Design review of a minibinder against a bacterial DUF86 domain-containing protein

The starting design is a 63-residue minibinder that lays its second helix, and the loop leading into it, against a largely helical site on a bacterial DUF86 domain-containing protein.

Target sequence: MNRDKVYIEHIIECIEKVEEMSLEGKGAFLDNYKVRDVILRNLQVMAESTQRISQDMKESNPNVKWSQISGFRNVLVHEYMGLDMELVWAVIENDIPILKKTIKNISKKL

Starting design: MIKKYKKIIKQLKKDLKEAEANDDSDFSQMVILDIKNRLKYYRMLLRRAKRGRGGGHGGDDLQ

Predicted structure:
Amino acid sequence: MNRDKVYIEHIIECIEKVEEMSLEGKGAFLDNYKVRDVILRNLQVMAESTQRISQDMKESNPNVKWSQISGFRNVLVHEYMGLDMELVWAVIENDIPILKKTIKNISKKL
Amino acid sequence: MIKKYKKIIKQLKKDLKEAEANDDSDFSQMVILDIKNRLKYYRMLLRRAKRGRGGGHGGDDLQ
Repeated sequence: MNRDKVYIEHIIECIEKVEEMSLEGKGAFLDNYKVRDVILRNLQVMAESTQRISQDMKESNPNVKWSQISGFRNVLVHEYMGLDMELVWAVIENDIPILKKTIKNISKKL
Repeated sequence: MIKKYKKIIKQLKKDLKEAEANDDSDFSQMVILDIKNRLKYYRMLLRRAKRGRGGGHGGDDLQ
């Protein structure tokens, strides 16, 4: 049984949580560790879920930046290297909406 | 240990070139920055390892 549907739905759920918490604004993200920690955890889980998507699904949907998201996950996990929170916020503003749209389109076809 | 660090640096340089060639998102910008920071770190470790084995610095530690 192909479990891609489960991971696709989980990615969408994580993105929606990120978006909900991001309504608190950039200032809250930078200054409120509770807001930031929820966002960062959901971004990490989202990125981990993309790593579990089958190769066939990834090849069928090359407009998703699968390898870049996987690299992003590795950056999030290695906090001792220092996270650039301004860049994380840029990902939330610029990349996440594009990913949400693309992933939702994949979900509709399942 | 020196061979290990050189191997890691060689791979990181390769990863950096690939990431820069595909730099079209803020995801990729984060990856590029991380690779550059890792290069700086391992280059520092390699320098320290060479200094600990260098014949020209026998007993002349900066710390």

Binder Phe27 sits among target Gln68, Ile69, Phe72, Val91 and Asp95, and binder Met30, Val31, Leu33 and Asp34 continue the contact along the helix. Binder Asn22, Asp24 and Ser25 form a polar edge around target Lys65 and Gln68. Below, residues belong to the binder unless marked as the target's, and the baseline is the best design so far. No experimental data support these structures or binding outcomes; all are computed.

1. The predicted consequence of p.Phe27Ala and p.Gln29Phe for complex formation is a loss. The variant has no reliable placement on the target. Alanine removes the ring lying against target Ile69, Phe72 and Val91, and a new ring at position 29, where glutamine only grazes target Leu87, apparently cannot compensate.

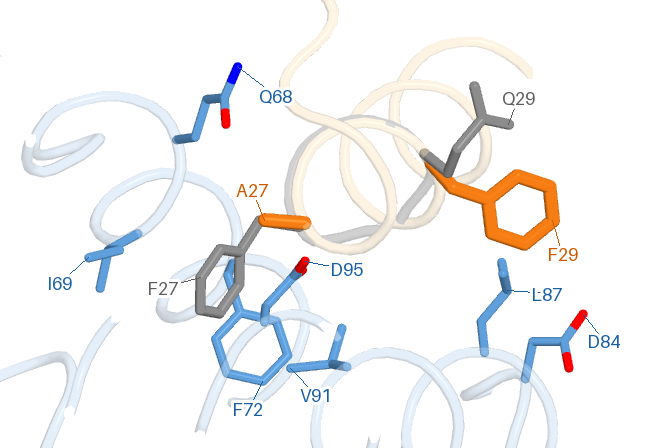
The swaps p.Phe27Ala and p.Gln29Phe are laid onto the baseline pose near target Phe72, Leu87 and Val91, with old side chains gray, new ones orange and target residues blue. Here and below, any dashes link polar atoms that lie close in one sampled model; some don't hold up in repeat predictions, and the text doesn't count them.

2. For p.Asp26His with p.Val31Ile, the computed change in binding is an increase. His26 hydrogen-bonds to target Asp95, where aspartate puts two negative charges close together. Ile31 keeps valine's contact with target Gly71 and also reaches target Gln68. Less repulsion and fuller packing may both contribute, and both swaps carry forward.

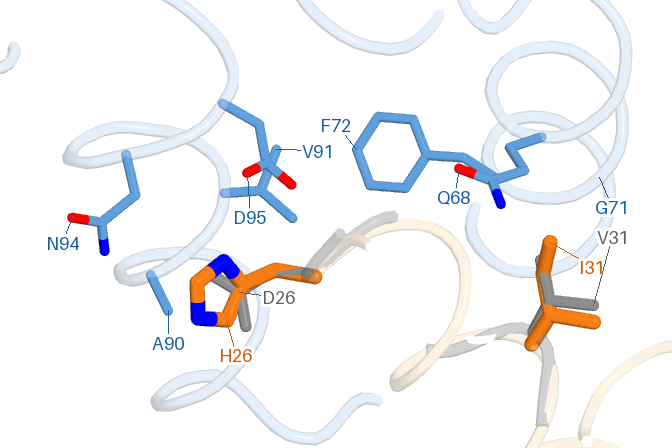
The swaps p.Asp26His and p.Val31Ile appear with target Gln68, Gly71 and Asp95.

3. The variant with p.His26Thr, p.Phe27Trp, p.Leu33Ala and p.Asp34Ser falls far below the baseline in predicted binding. No dependable pose emerges. Trimming Leu33, which rests on target Asp84 and Leu87, or losing the histidine's bond to target Asp95 could matter, but the four swaps cannot be separated.

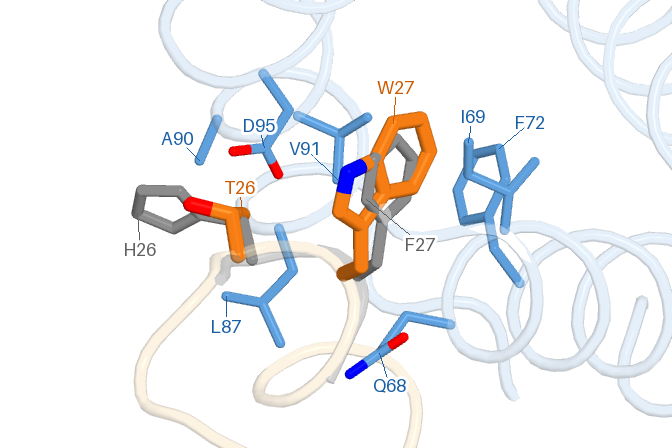
The swaps p.Phe27Trp and p.His26Thr appear with target Ile69, Phe72 and Asp95.

4. Together, p.Glu18Asp, p.His26Gly, p.Phe27Trp and p.Asp34Ser bring a predicted gain in complex formation. Trp27 keeps phenylalanine's neighbors and adds target Met46, Lys65 and Leu99, suggesting a better-filled pocket. Gly26 retains only the backbone bond to target Asp95, Ser34 gains a hydrogen bond to target Glu79, and position 18 stays off the interface. Since variant 3 also has Trp27 and Ser34, its setback probably involves Thr26 or Ala33. All four swaps enter the baseline.

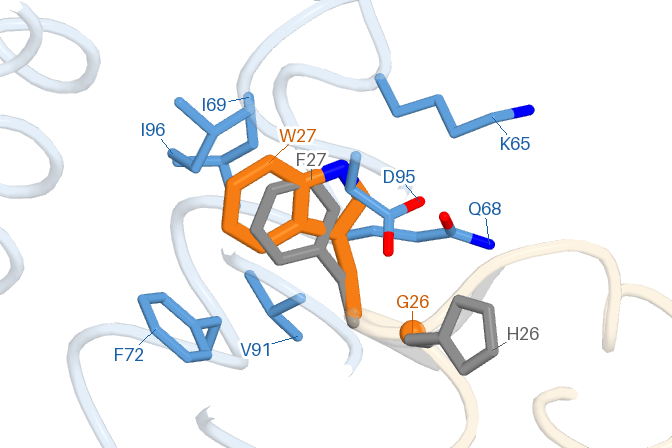
The swaps p.Phe27Trp and p.His26Gly appear with target Lys65, Ile69, Phe72 and Asp95.

5. With p.Asn22Glu, p.Asp24Met, p.Met30Tyr and p.Ile31Leu, modelled binding decreases sharply. The pose is uncertain. Methionine cannot reproduce the salt bridge from Asp24 to target Lys65, and tyrosine may crowd the space Met30 occupies beside target Phe72, Leu87 and Val88.

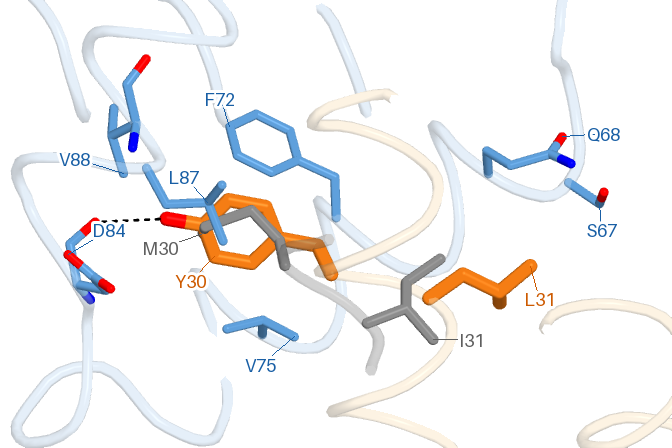
The swaps p.Met30Tyr and p.Ile31Leu appear with target Gln68, Phe72 and Leu87.

6. The p.Asp24Asn and p.Ser25Asn variant roughly parallels the baseline in predicted binding. Asn24 loses the salt bridge to target Lys65, but Asp23 takes it over, and Asn25 still hydrogen-bonds to target Gln68. The loop seems able to redistribute its polar contacts. Neither swap is kept.

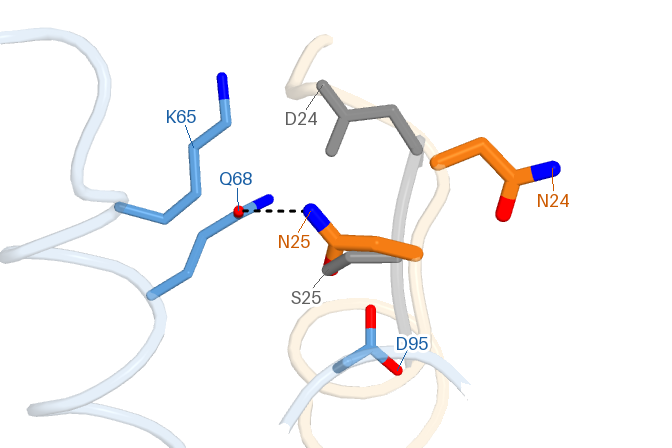
The swaps p.Ser25Asn and p.Asp24Asn appear with target Lys65, Gln68 and Asp95.

7. The expected consequence of p.Ser25Ala and p.Leu33Glu is a large loss in complex formation. Without a trustworthy pose, the cause is conjecture: alanine lacks the hydroxyl available to target Gln68, while glutamate puts negative charge where leucine meets the target's acidic Asp84 and nonpolar Leu87.

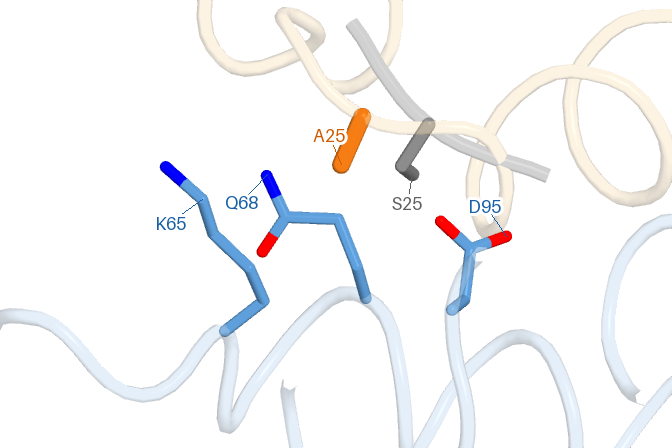
The swap p.Ser25Ala appears with target Lys65, Gln68 and Asp95.

8. For p.Gly26Lys with p.Trp27Glu, the predicted binding change is a steep decrease. The binder finds no convincing position. Replacing the large indole with a carboxylate probably leaves the mostly hydrophobic pocket underfilled and brings like charge near target Asp95. Lysine's share is unknown.

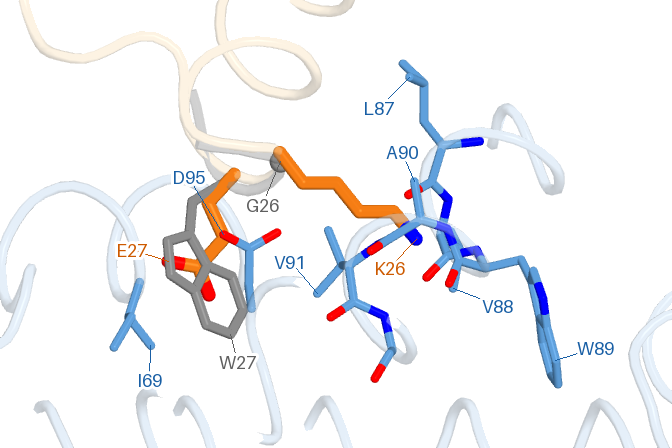
The swaps p.Trp27Glu and p.Gly26Lys are laid onto the baseline pose near target Ile69, Val91 and Asp95.

9. The p.Asn22Gln and p.Leu33Ile variant underperforms the baseline in computed binding. Ile33 touches target Leu87 but no longer target Asp84. Gln22 bonds to target Gln68, while Asp24 and Ser25 lose their bonds to it and the salt bridge shifts to Asp23. Either the altered packing or the rearranged loop contacts could be responsible.

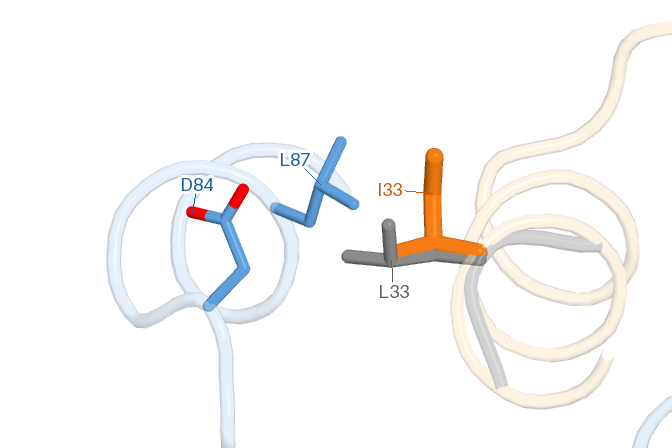
The swap p.Leu33Ile appears with target Asp84 and Leu87.

10. Combining p.Gly26Asn, p.Trp27Gln, p.Leu33Gln and p.Ser34Lys gives a large predicted loss in complex formation. No bound arrangement is well defined. Polar glutamines replace both the pocket-filling tryptophan and the leucine on target Leu87, plausibly removing much of the hydrophobic contact.

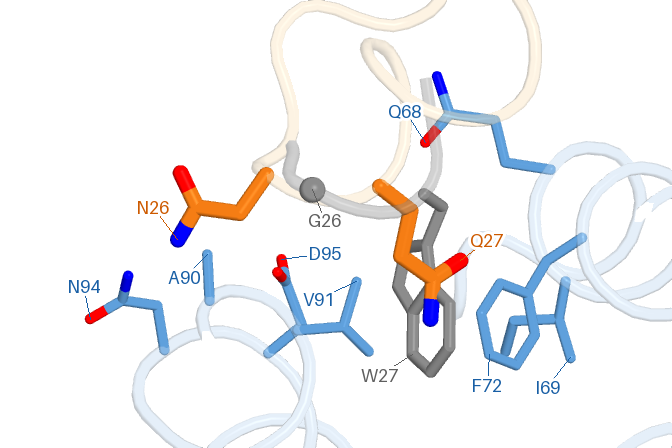
The swaps p.Trp27Gln and p.Gly26Asn are laid onto the baseline pose near target Phe72, Val91 and Asp95.

11. For p.Lys3Glu with p.Gly52Glu, there is essentially no change in modelled binding. Neither position makes lasting contact with the target before or after, which fits the tolerance of added negative charge. The baseline stands.

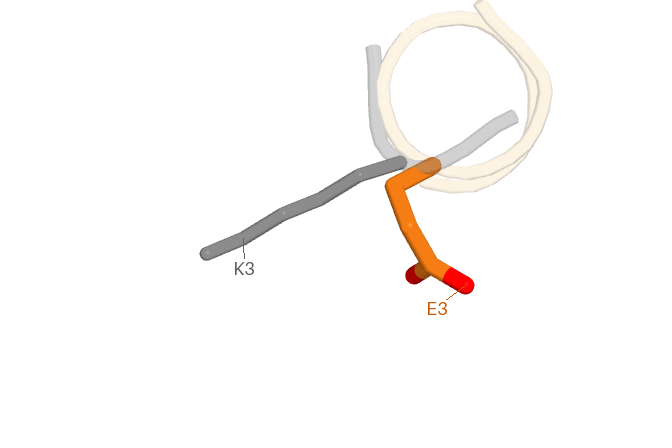
The swap p.Lys3Glu appears with no target residue near enough to draw.

12. The p.Met30Val and p.Tyr41Arg variant outperforms the baseline in predicted binding. Val30 stays against target Phe72 and Leu87 and exchanges target Val88 for Val75. Position 41 has no persistent contact in either design, but Arg38 now forms a salt bridge with target Glu79 as Ser34 loses its bond there. Compact packing, the new ion pair or both may explain the gain. Both swaps carry forward.

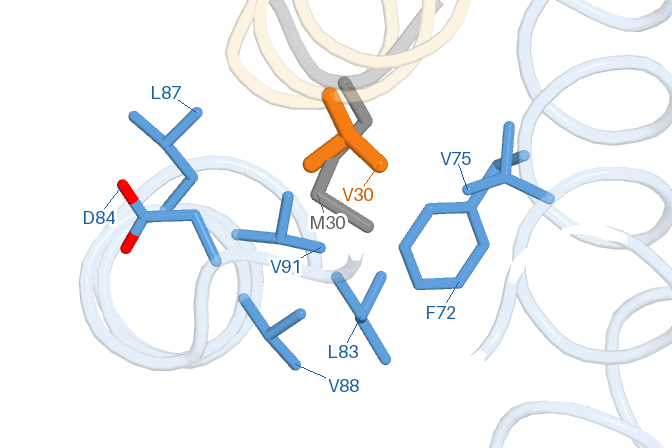
The swap p.Met30Val appears with target Phe72, Val75, Leu87 and Val88.

13. The computed consequence of p.Ser28Ala and p.Leu33Pro for complex formation is a large loss. Position 28 only brushes target Gln68 either way, whereas Pro33 gives up leucine's contacts with target Asp84 and Leu87. Proline also lacks the backbone NH that a helix uses, making it the likelier cause.

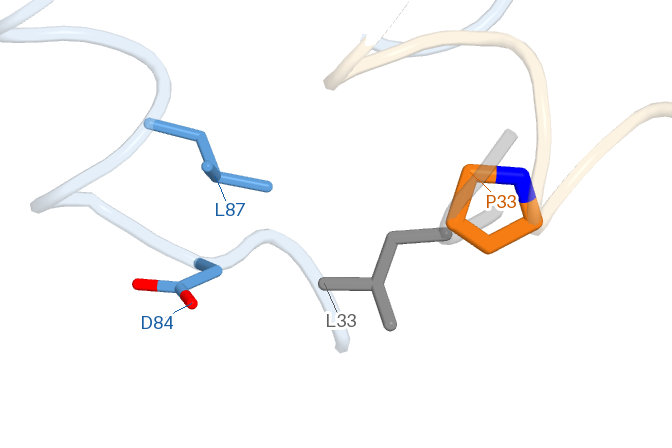
The swap p.Leu33Pro appears with target Asp84 and Leu87.

14. With p.Gln29Ile and p.Arg38Val, predicted binding decreases greatly. The variant cannot be placed reliably. Valine cannot keep arginine's salt bridge to target Glu79, and although Gln29 hardly meets the target, two new beta-branched residues may also weaken the helix.

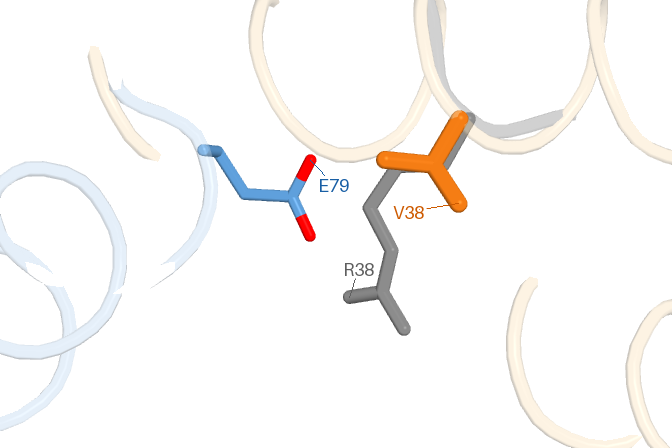
The swap p.Arg38Val is laid onto the baseline pose near target Glu79.

15. The p.Gly26Ala and p.Ile31Gln variant trails far behind the baseline in expected binding. Ala26 keeps the backbone bond to target Asp95 and adds contact with target Ala90 and Val91. Gln31 stays on target Gly71 but trades target Gln68 for Val75. A polar amide may suit that surface poorly, but the contacts do not explain so large a drop.

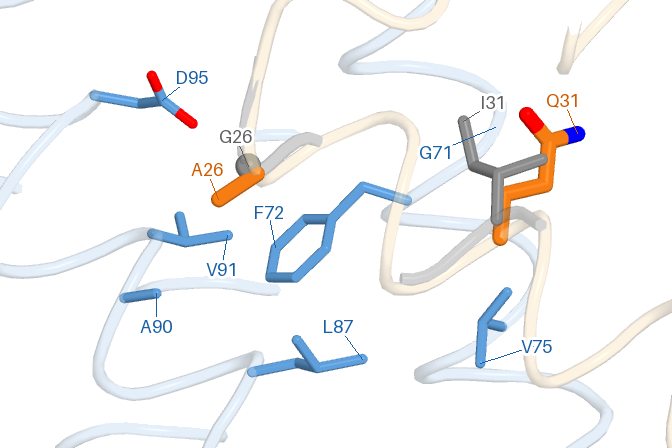
The swaps p.Gly26Ala and p.Ile31Gln appear with target Gly71, Val75, Ala90 and Val91.

16. Together, p.Asp24Thr, p.Val30Thr, p.Ile31Glu and p.Ser34Ala produce a large modelled loss in complex formation. The pose is unresolved. Possible costs include the charge Asp24 offers target Lys65 and the nonpolar cover that Val30 and Ile31 give target Phe72 and Gly71.

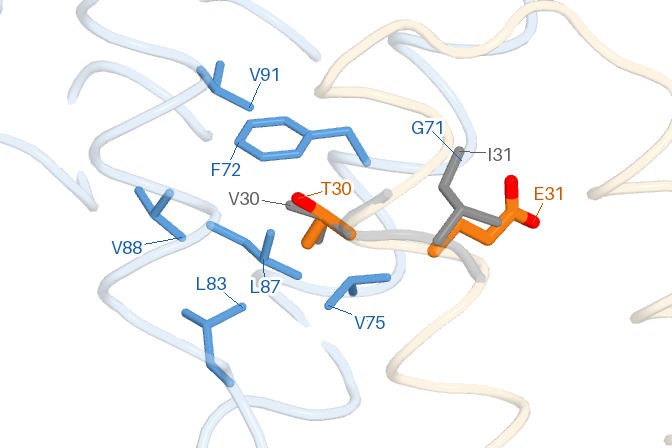
The swaps p.Val30Thr and p.Ile31Glu appear with target Gly71, Phe72 and Val75.

17. For p.Leu12Phe with p.Ile35Thr, the computed binding change is a large decrease. Neither position steadily touches the target before or after, yet Asp24 loses its salt bridge to target Lys65 and Asn22 its backbone bond to target Gln68. An indirect effect through the binder's own packing is possible.

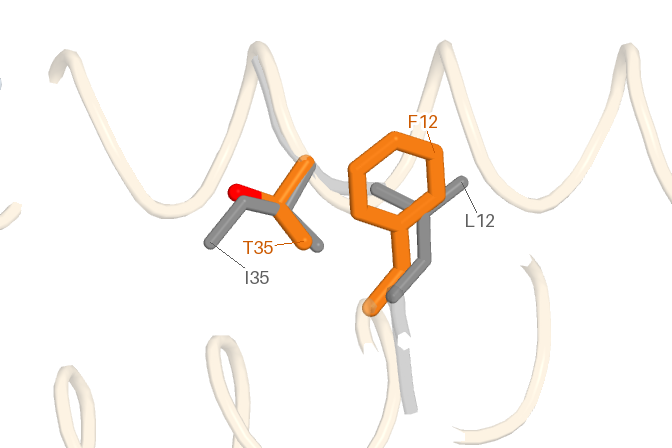
The swaps p.Leu12Phe and p.Ile35Thr appear with no target residue near enough to draw.

18. The p.Val30Met and p.Ile31Ala variant greatly underperforms the baseline in predicted binding. It has no credible pose. Earlier baselines accommodate Met30, so suspicion falls more on Ala31, which may be too short to cover target Gln68 and Gly71.

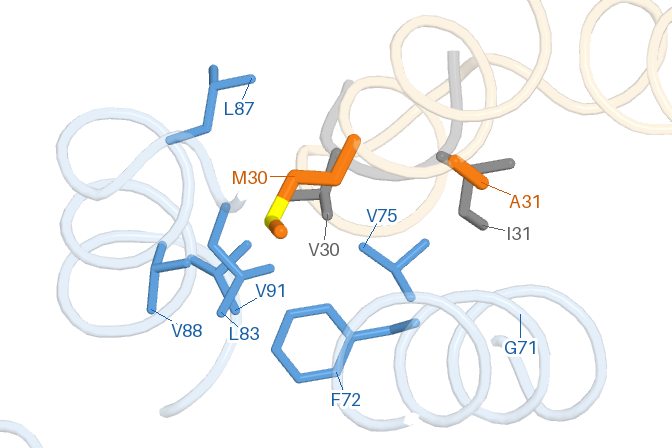
The swaps p.Val30Met and p.Ile31Ala appear with target Gly71, Phe72 and Leu87.

19. The predicted consequence of p.Leu12Phe and p.Arg38Leu for complex formation is a loss. Phe12 newly reaches target Asn74 and His78, and Leu38 lies against target Val75, His78 and Glu79. The added contact apparently fails to offset the losses: the salt bridge to target Glu79, the Asp24 bond to target Gln68 and the Val30 contact with target Val75.

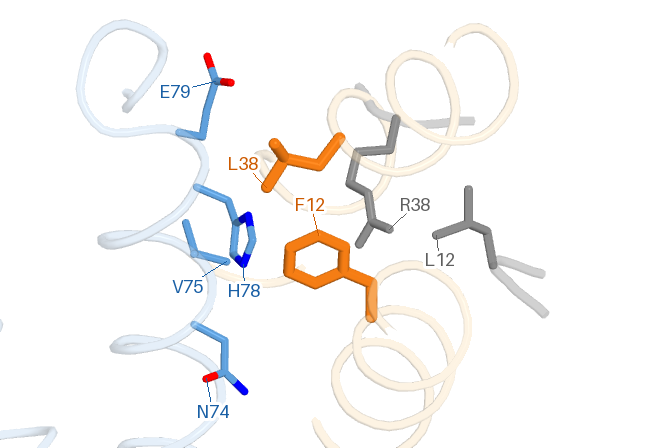
The swaps p.Arg38Leu and p.Leu12Phe appear with target Asn74, Val75, His78 and Glu79.

The best design overall is variant 12, which differs from the start by p.Glu18Asp, p.Asp26Gly, p.Phe27Trp, p.Met30Val, p.Val31Ile, p.Asp34Ser and p.Tyr41Arg. Its predicted binding is far better than the starting design's, and its interface is modelled with confidence.

Final design: MIKKYKKIIKQLKKDLKDAEANDDSGWSQVIILSIKNRLKRYRMLLRRAKRGRGGGHGGDDLQ

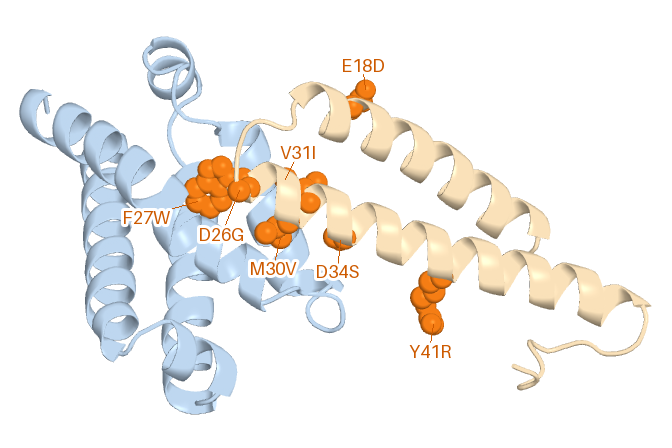
The whole final complex shows the target in pale blue and the binder in pale orange, with side chains that differ from the start as orange spheres.

The predictions favor a helix with a large aromatic residue at position 27, tryptophan in the best design, seated among target Met46, Ile69, Phe72, Val91 and Leu99. They favor nonpolar support from Val30 on target Phe72, Val75 and Leu87, Ile31 over target Gln68 and Gly71, and Leu33 against target Asp84 and Leu87. Position 26 appears best without negative charge, keeping its backbone bond to target Asp95.

At the edges, they favor an acidic loop residue for target Lys65, hydrogen-bond partners such as Ser25 for target Gln68, a small Ser34 by target Val75, and Arg38 opposite target Glu79. Because every variant combines swaps, these individual preferences remain inferences. The predictions argue against small or polar replacements at 27, shortened or polar side chains at 31 and 33, proline within the contact helix, and removing the positive charge at 38.